# Substitutions in a minibinder against a Prevotella ribonuclease P protein

The target is the ribonuclease P protein component of an unclassified Prevotella.

Target sequence: MDKPVLTFSKKEHIVSRKTIDKLFSGGNRSMVVFPIRMVYMQAEMDDVPVEVMVSVSKRHFKRAVKRNRVKRQIREAYRKNKALLISEVEKCENKKFALAFIYLADELMTSETIEESIRKLLARLSEKVANSLHNEENR

Starting minibinder: SEEAIDAEVREAARRGEFPESRGSPEVQLRFYRFVYEDFESDPESRNNRLARAFMAYYKRMIAELEAQIAAAQ

A model of the two together, with the target as the first chain:
């Protein structure tokens, strides 16, 4: 089997090295609006402009039921608000993003609180993307 | 004390008041370790390709900061 693998393998590491090098030169890779930390990197993705994961540590909740409840709240908040980011990322033909939302609190929060944080994080990243496009075009 | 610094850094991160890319290399290292440990402590991370990519990135940043701190001593 000689087909290339589009994963974080040794071959993909070489292909994605230019993207990772650009990210490493660019400054902050994380933003926080409590109770959510959003980490992000520009990466080569399949056909989607943004790929997302959600992380809830056993340090915050030992019970999987609570961790899964929070993950559902975060995923729903993202689904409802993702256009804020995707609208700007789609303007960039060669820019795709990987995001992770990390829950920081030791207690459950309302869906309203979580959604407000997600919305603010998406808006802030969208602004960074828009500014990056402007700077590249002015070079 | 280092314990007091750890508590202050943790509390600031909980409030969103302190970006992890600011402060001394030792403070930055503490933030990167918090993020790495959060990924590592979620059982779903082991079977998620994206989680592995983020963990690899943060592991590299931790190693670079550790080397920077060691070189400064």
């Amino acid at each position: 089997m000689d087909k290339p693998v589009l994963t974080f393998s040794k071959k993909e590491h070489i292909v994605s090295r230019k993207t990772i090098d650009k990210l490493f030169s660019g400054g902050n890779r994380s933003m926080v609006v409590f109770p959510i930390r959003m980490v992000y990197m520009q990466a080569e993705m399949d056909d989607v402009p943004v790929e997302v994961m959600v992380s809830v540590s056993k340090r915050h909740f030992k019970r999987a039921v609570k961790r899964n409840r929070v993950k559902r709240q975060i995923r729903e908040a993202y689904r409802k608000n993702k256009a804020l980011l995707i609208s700007e990322v789609e303007k960039c033909e060669n820019k795709k993003f990987a995001l992770a939302f990390i829950y920081l609190a030791d207690e459950l929060m309302t869906s309203e609180t979580i959604e407000e944080s997600i919305r603010k994080l998406l808006a802030r990243l969208s602004e960074k993307v828009a500014n990056s496009l402007h700077n590249e075009e002015n070079r | 004390s280092e314990e007091a610094i750890d508590a202050e850094v943790r509390e600031a991160a909980r409030r969103g008041e302190f970006p992890e890319s600011r402060g001394s290399p030792e403070v930055q290292l503490r933030f990167y370790r918090f993020v790495y440990e959060d990924f590592e402590s979620d059982p779903e991370s082991r079977n998620n390709r994206l989680a592995r990519a983020f963990m690899a990135y943060y592991k590299r940043m931790i190693a670079e900061l550790e080397a920077q701190i060691a070189a400064a001593q």

All structures and binding effects described here are computed predictions, not measurements.

## 1. E37D, D42Q, R49H, F54W

Binder Glu37 and Arg49 form salt bridges with target Arg59 and Glu51, respectively. Binder Asp42 engages target Ser55, Val56 and Lys71, while Phe54 lies against the target's strands around Val39, Met41 and Ala100. The four substitutions together are predicted to be severely damaging. No reliable pose emerges, and no single change can be blamed.

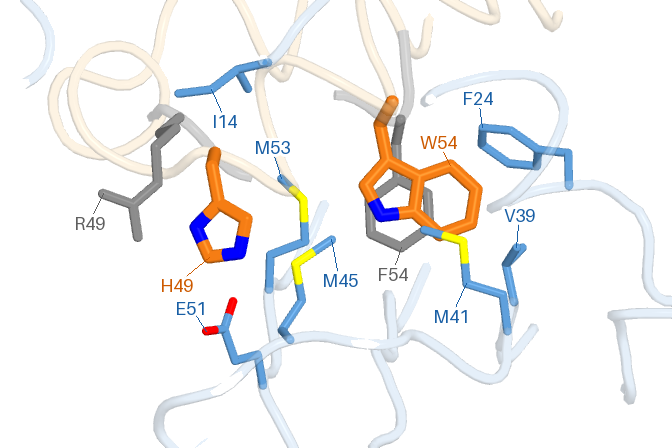
F54W and R49H with target Val39, Met41, Glu51 and Met53; old side chains are gray, new ones orange and target residues blue. These views use one predicted model apiece and draw its polar contacts as dashes; the discussion ignores those that don't recur across predictions.

## 2. R15F, V35I, F39W, D42Q

Binder Arg15 and Val35 only graze the target, Phe39 rests on target Met53, Ser55, Ala100 and Ile102, and Asp42 pairs with target Lys71. This candidate is predicted to bind far more weakly. Its placement is uncertain; crowding at position 39 or lost charge at 42 could contribute.

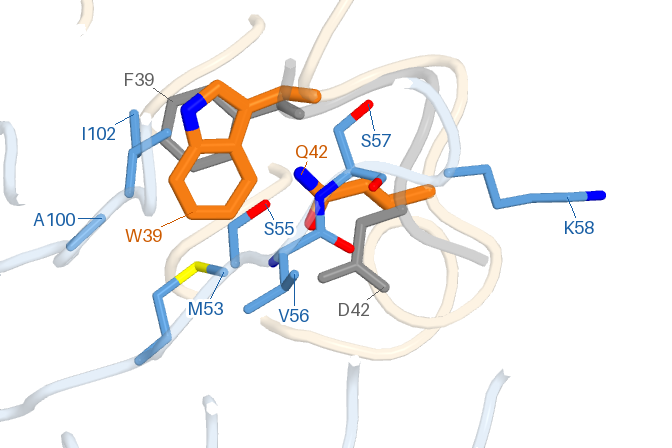
F39W and D42Q, overlaid on the earlier pose, with target Met53, Ser55, Val56 and Ile102.

## 3. E20H

Binder Glu20, in a loop, hydrogen-bonds to target Ser30 and forms a salt bridge with target Arg37. Histidine here is predicted to be damaging. The complex cannot be modelled reliably, but losing a negative charge beside arginine is a plausible cause.

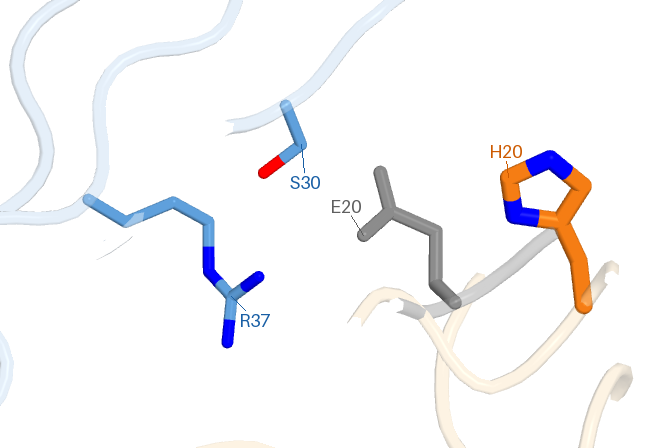
E20H with target Ser30 and Arg37.

## 4. E44H

In the binder's third helix, Glu44 forms salt bridges with target Lys71 and Arg75. Much weaker binding is predicted for the substitution. No dependable pose results, and a mostly neutral histidine is probably a poor partner for this basic patch.

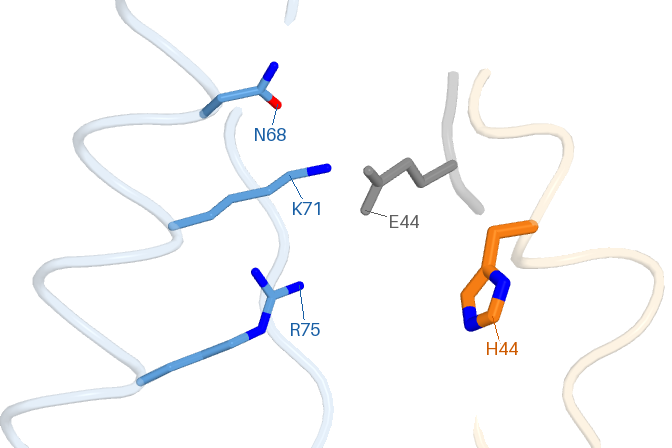
E44H with target Asn68, Lys71 and Arg75.

## 5. A13L, S41E, N48L, F54Y

Binder Ala13 and Asn48 make marginal contacts, Ser41 meets target Ser57 and the Lys58 backbone, and Phe54 covers the largely nonpolar surface around target Val39. The combination is predicted to be highly damaging. Its binding mode is unresolved; burying a hydroxyl at position 54 is one possible cost.

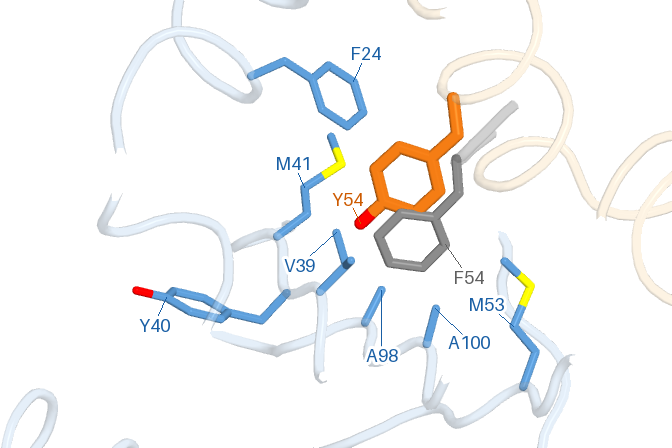
F54Y with target Val39, Met41, Ala98 and Ala100.

## 6. D38S, F39Y, D42G, Y57Q

Binder Asp38 and Asp42 pair with target Arg59 and Lys71, respectively. Binder Phe39 contacts target Met53 and Ile102, and Tyr57 lies against target Phe24 and Arg29. The candidate is predicted to bind much more weakly. It has no credible pose, and the removal of two charges cannot be separated from the changes to two aromatics.

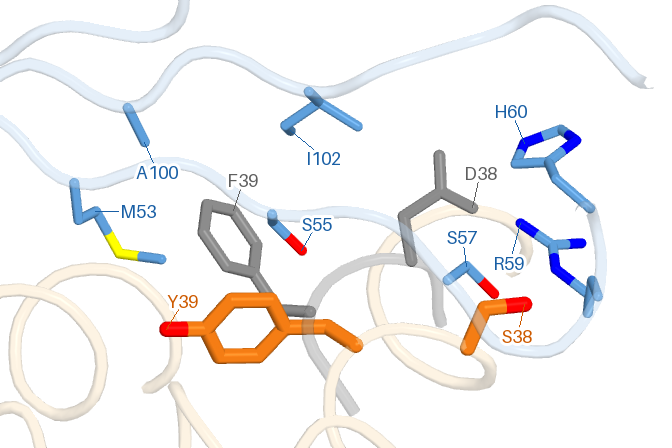
D38S and F39Y, overlaid on the earlier pose, with target Met53, Arg59 and Ile102.

## 7. S21Q

Binder Ser21 is a loop residue with no persistent target contact. Glutamine is predicted to be damaging. The binder's position becomes uncertain, and the contacts do not explain the loss.

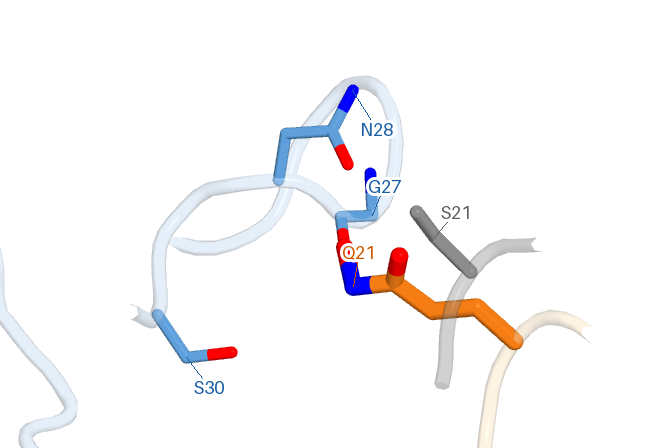
S21Q with target Gly27, Asn28 and Ser30.

## 8. A13I, G16Y, S21Y, D38F

Binder Ala13 and Gly16 brush target Val32, Ser21 has no regular partner, and Asp38 contacts target Arg59 and Ile102. Enlarging all four is predicted to be very damaging. No convincing complex forms; the added bulk may obstruct docking or distort the binder's loop.

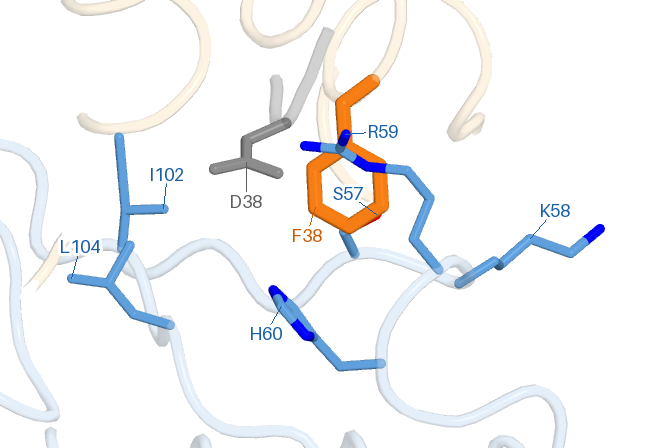
D38F, overlaid on the earlier pose, with target Ser57, Arg59, His60 and Ile102.

## 9. F54L

From the binder's fourth helix, Phe54 spans target Val39, Tyr40, Met41, Ala98, Leu99 and Ala100. With leucine, the binder is predicted to bind far more weakly. The pose is unreliable, which suggests that a smaller aliphatic side chain cannot replace the ring on this broad surface.

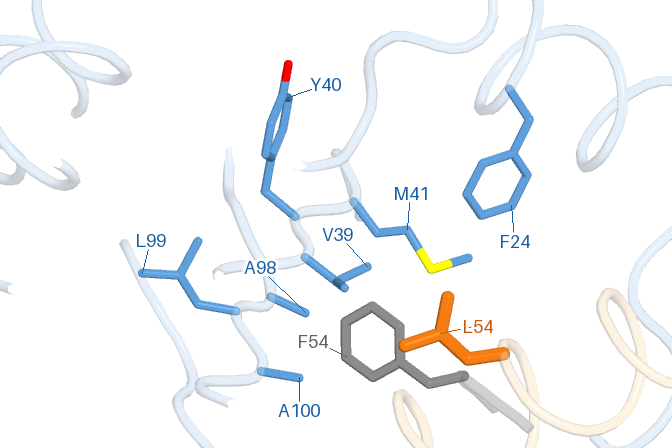
F54L with target Val39, Tyr40, Met41 and Ala100.

## 10. F18T

Binder Phe18 sits in the loop after the first helix, without lasting target contact. Threonine is predicted to be strongly advantageous, and this candidate replaces the starting design as the incumbent. Thr18 contacts target Met31, and binder Asn48 now rests against target Met53. A smaller, β-branched residue may let the loop settle against the target.

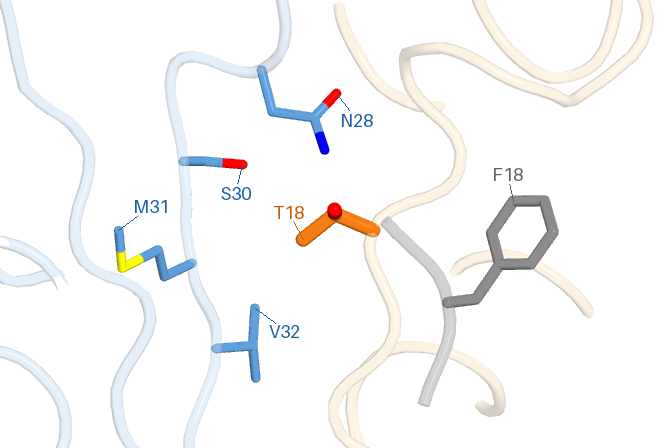
F18T with target Ser30, Met31 and Val32.

## 11. F31Y, S41W, E44D, A53Q

Binder Phe31 lies against target Arg37, Ser41 meets target Ser57 and Lys58, Glu44 pairs with target Lys71, and Ala53 grazes target Met41. The candidate is predicted to bind more tightly, and all four substitutions are carried forward.

Tyr31 hydrogen-bonds to target Ser30, while Trp41 keeps the backbone hydrogen bond to target Lys58 and leans on Arg59. Asp44 preserves the salt bridge, and Gln53 stays marginal. Elsewhere, binder Asp38 gains a salt bridge to target Arg37, while binder Asn48 and Tyr57 lose target Met53 and Phe24, respectively. The new hydrogen bond and larger ring may both help, but this comparison cannot apportion credit.

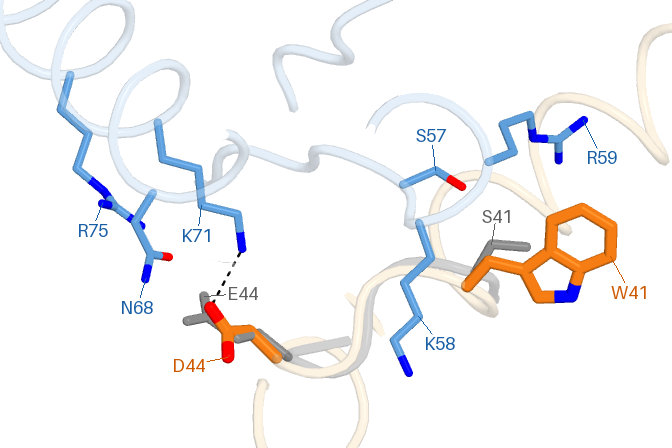
S41W and E44D with target Lys58, Arg59, Lys71 and Arg75.

## 12. F39Y

In the incumbent's second helix, Phe39 nestles among target Val39, Met53, Ser55, Ala100 and Ile102. Adding a hydroxyl is predicted to be severely damaging. No trustworthy pose is obtained; this mostly hydrophobic site probably lacks the room or a suitable partner for a polar group.

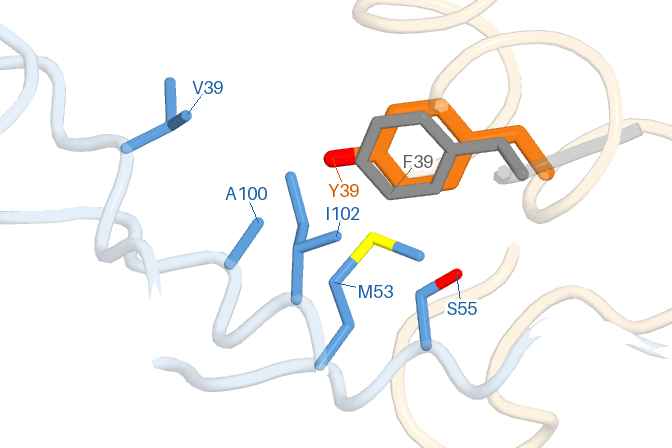
F39Y with target Val39, Met53, Ser55, Ala100 and Ile102.

## 13. E20A

Binder Glu20 now lies along target Gly27 to Arg29, hydrogen-bonding to the Arg29 backbone and Ser30. The alanine candidate is predicted to bind more weakly. Ala20 holds no stable contact, and other interactions lapse, including the salt bridge from binder Asp38 to target Arg37. Together with E20H, this suggests that the carboxylate helps anchor the loop.

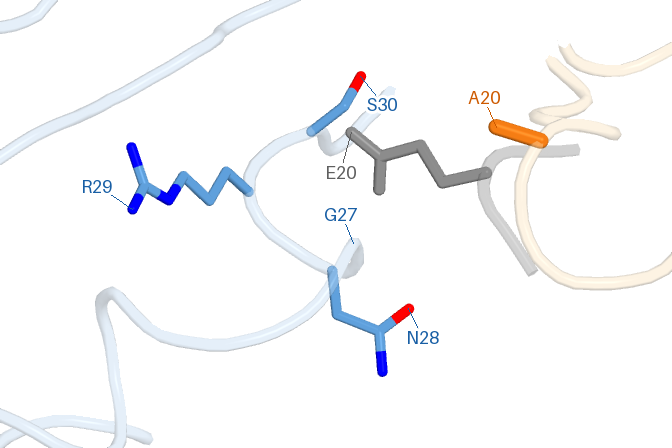
E20A with target Gly27, Asn28, Arg29 and Ser30.

## 14. L50Y

Binder Leu50, in the fourth helix, contacts target Glu51, Val52, Met53 and Ala98. Tyrosine is predicted to be highly damaging. The model cannot place the binder with confidence, possibly because the long, rigid ring does not fit against these strands.

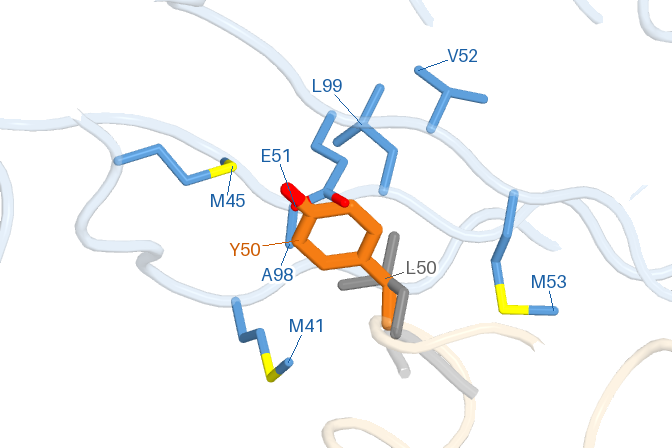
L50Y, overlaid on the earlier pose, with target Glu51, Val52, Met53 and Ala98.

## 15. P43W

Binder Pro43 begins the third helix and touches target Lys58 and Arg67. Far weaker binding is predicted with tryptophan. Trp43 retains only Lys58; binder Asp42 gains contact with target Ser55, but binder Glu20 and Phe39 lose target Gly27 and Val39, respectively. These shifts are modest for so large a loss, which may reflect proline's role in shaping the helix start.

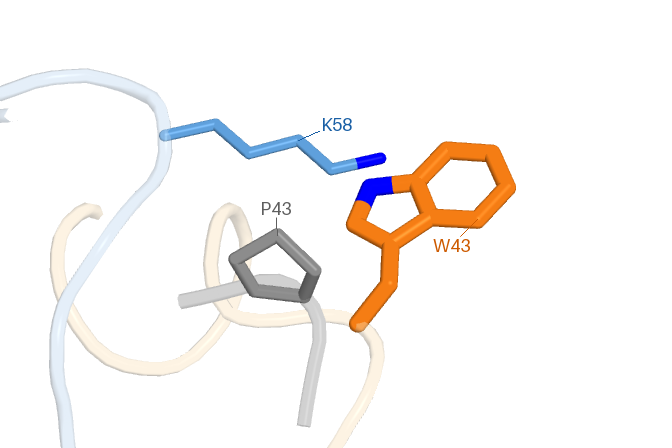
P43W with target Lys58, the old binder overlaid on the new pose.

## 16. R49P

Binder Arg49, early in the fourth helix, forms a salt bridge with target Glu51. Proline is predicted to be tolerated, with essentially no change, and the incumbent stays. Pro49 has no consistent target contact, while binder Phe34 gains a backbone hydrogen bond to target Arg59. The salt bridge appears dispensable, and a helix's first turn often accommodates proline.

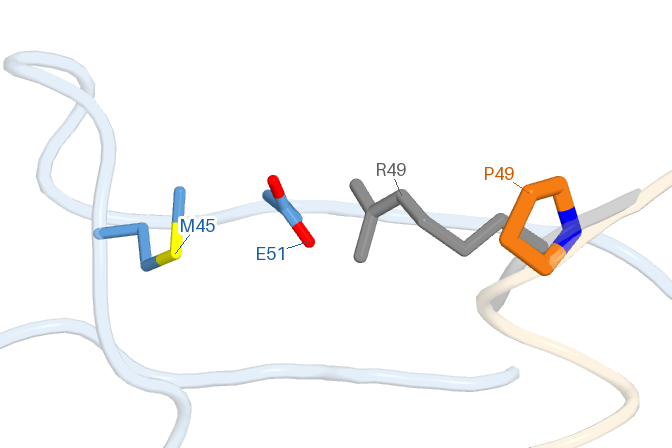
R49P with target Met45 and Glu51.

## 17. E17A, D44Y, L50N, Y58K

Binder Glu17 and Tyr58 touch the target only lightly, Asp44 pairs with target Lys71, and Leu50 lies against target Val52 and Met53. This candidate is predicted to bind much more weakly. Its pose is undetermined. Lost charge at position 44 and lost hydrophobicity at 50 are plausible causes, though neither is isolated.

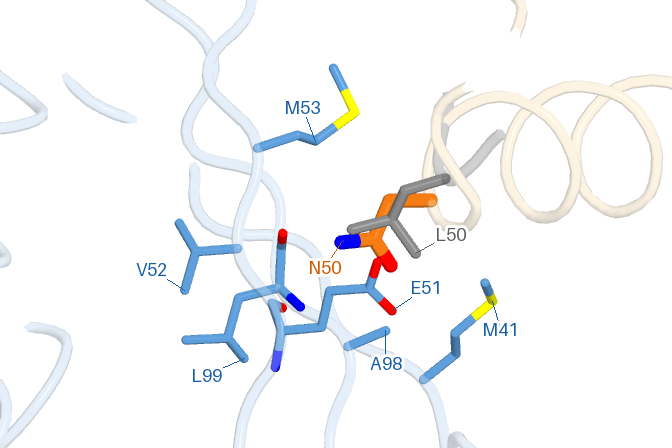
L50N, overlaid on the earlier pose, with target Glu51, Val52, Met53 and Ala98.

## 18. D38T

In the binder's second helix, Asp38 forms salt bridges with target Arg37 and Arg59, makes a backbone hydrogen bond to Ser55 and touches Ile102. Threonine is predicted to be advantageous, giving a new incumbent.

Thr38 keeps only Ile102. In the binder's first helix, Glu2 now pairs with target Arg59 and Asp6 hydrogen-bonds to target His60, while binder Glu20 and Tyr31 lose hydrogen bonds to target Arg29 and Ser30, respectively. Threonine's methyl group may suit isoleucine better than a carboxylate does, leaving Arg59 free to engage the first helix.

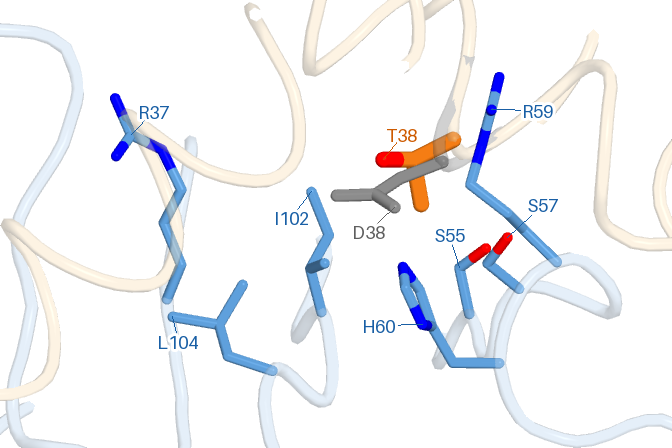
D38T with target Arg37, Ser55, Arg59 and Ile102.

## 19. W41S

Binder Trp41 covers target Ser57, Lys58 and Arg59 and shares a backbone hydrogen bond with Lys58. Restoring serine is predicted to be damaging, so tryptophan stays. Ser41 only skims target Ser57 and Lys58, and binder Asp6, Asp42 and Pro43 lose packing against target His60, Val56 and Arg67, respectively. The indole probably steadies the binder on this basic loop.

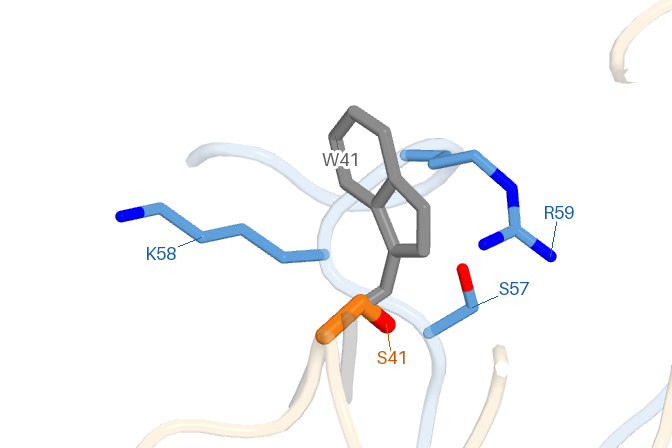
W41S with target Ser57, Lys58 and Arg59.

## Final design and target preferences

The best design is candidate 18, carrying F18T, F31Y, D38T, S41W, E44D and A53Q. It has a confidently modelled interface and is predicted to bind far more tightly than the starting design.

Final sequence: SEEAIDAEVREAARRGETPESRGSPEVQLRYYRFVYETFEWDPDSRNNRLARQFMAYYKRMIAELEAQIAAAQ

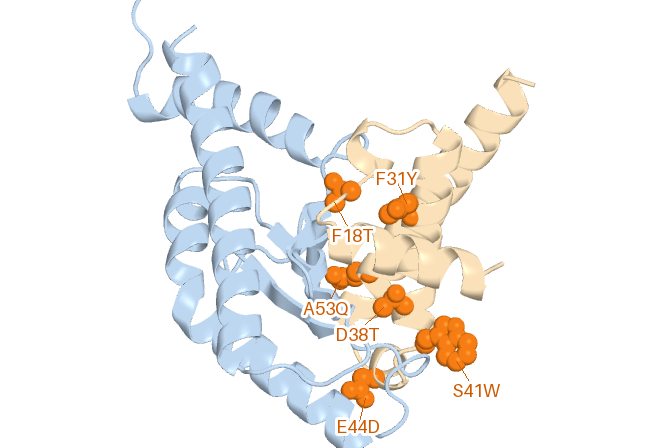
The final complex, with the target pale blue, the binder pale orange and side chains that differ from the start as orange spheres.

The predictions favor a closely fitted hydrophobic core on the target's strands around Val39, Met41, Met53, Ala100 and Ile102. The binder supplies phenylalanine at 39 and 54 and leucine at 50, with threonine preferred to aspartate at 38. The target's Ser57–Arg59 loop favors tryptophan over serine at binder position 41, with proline at 43.

Around the core, the predictions favor acidic binder residues facing the target's basic ones: glutamate at 20 near Arg37, and aspartate or glutamate at 44 near Lys71. Binder Asp42 also engages Lys71 but is never changed alone. In the binder's first loop, threonine is strongly preferred to phenylalanine at 18.

The substitutions to avoid, on these predictions, are tyrosine at binder position 39 or 50, leucine at 54, tryptophan at 43, glutamine at 21, and loss of the acid at 20 or 44. Salt bridges are not all equally valuable: those from binder positions 38 and 49 can be given up without a predicted penalty.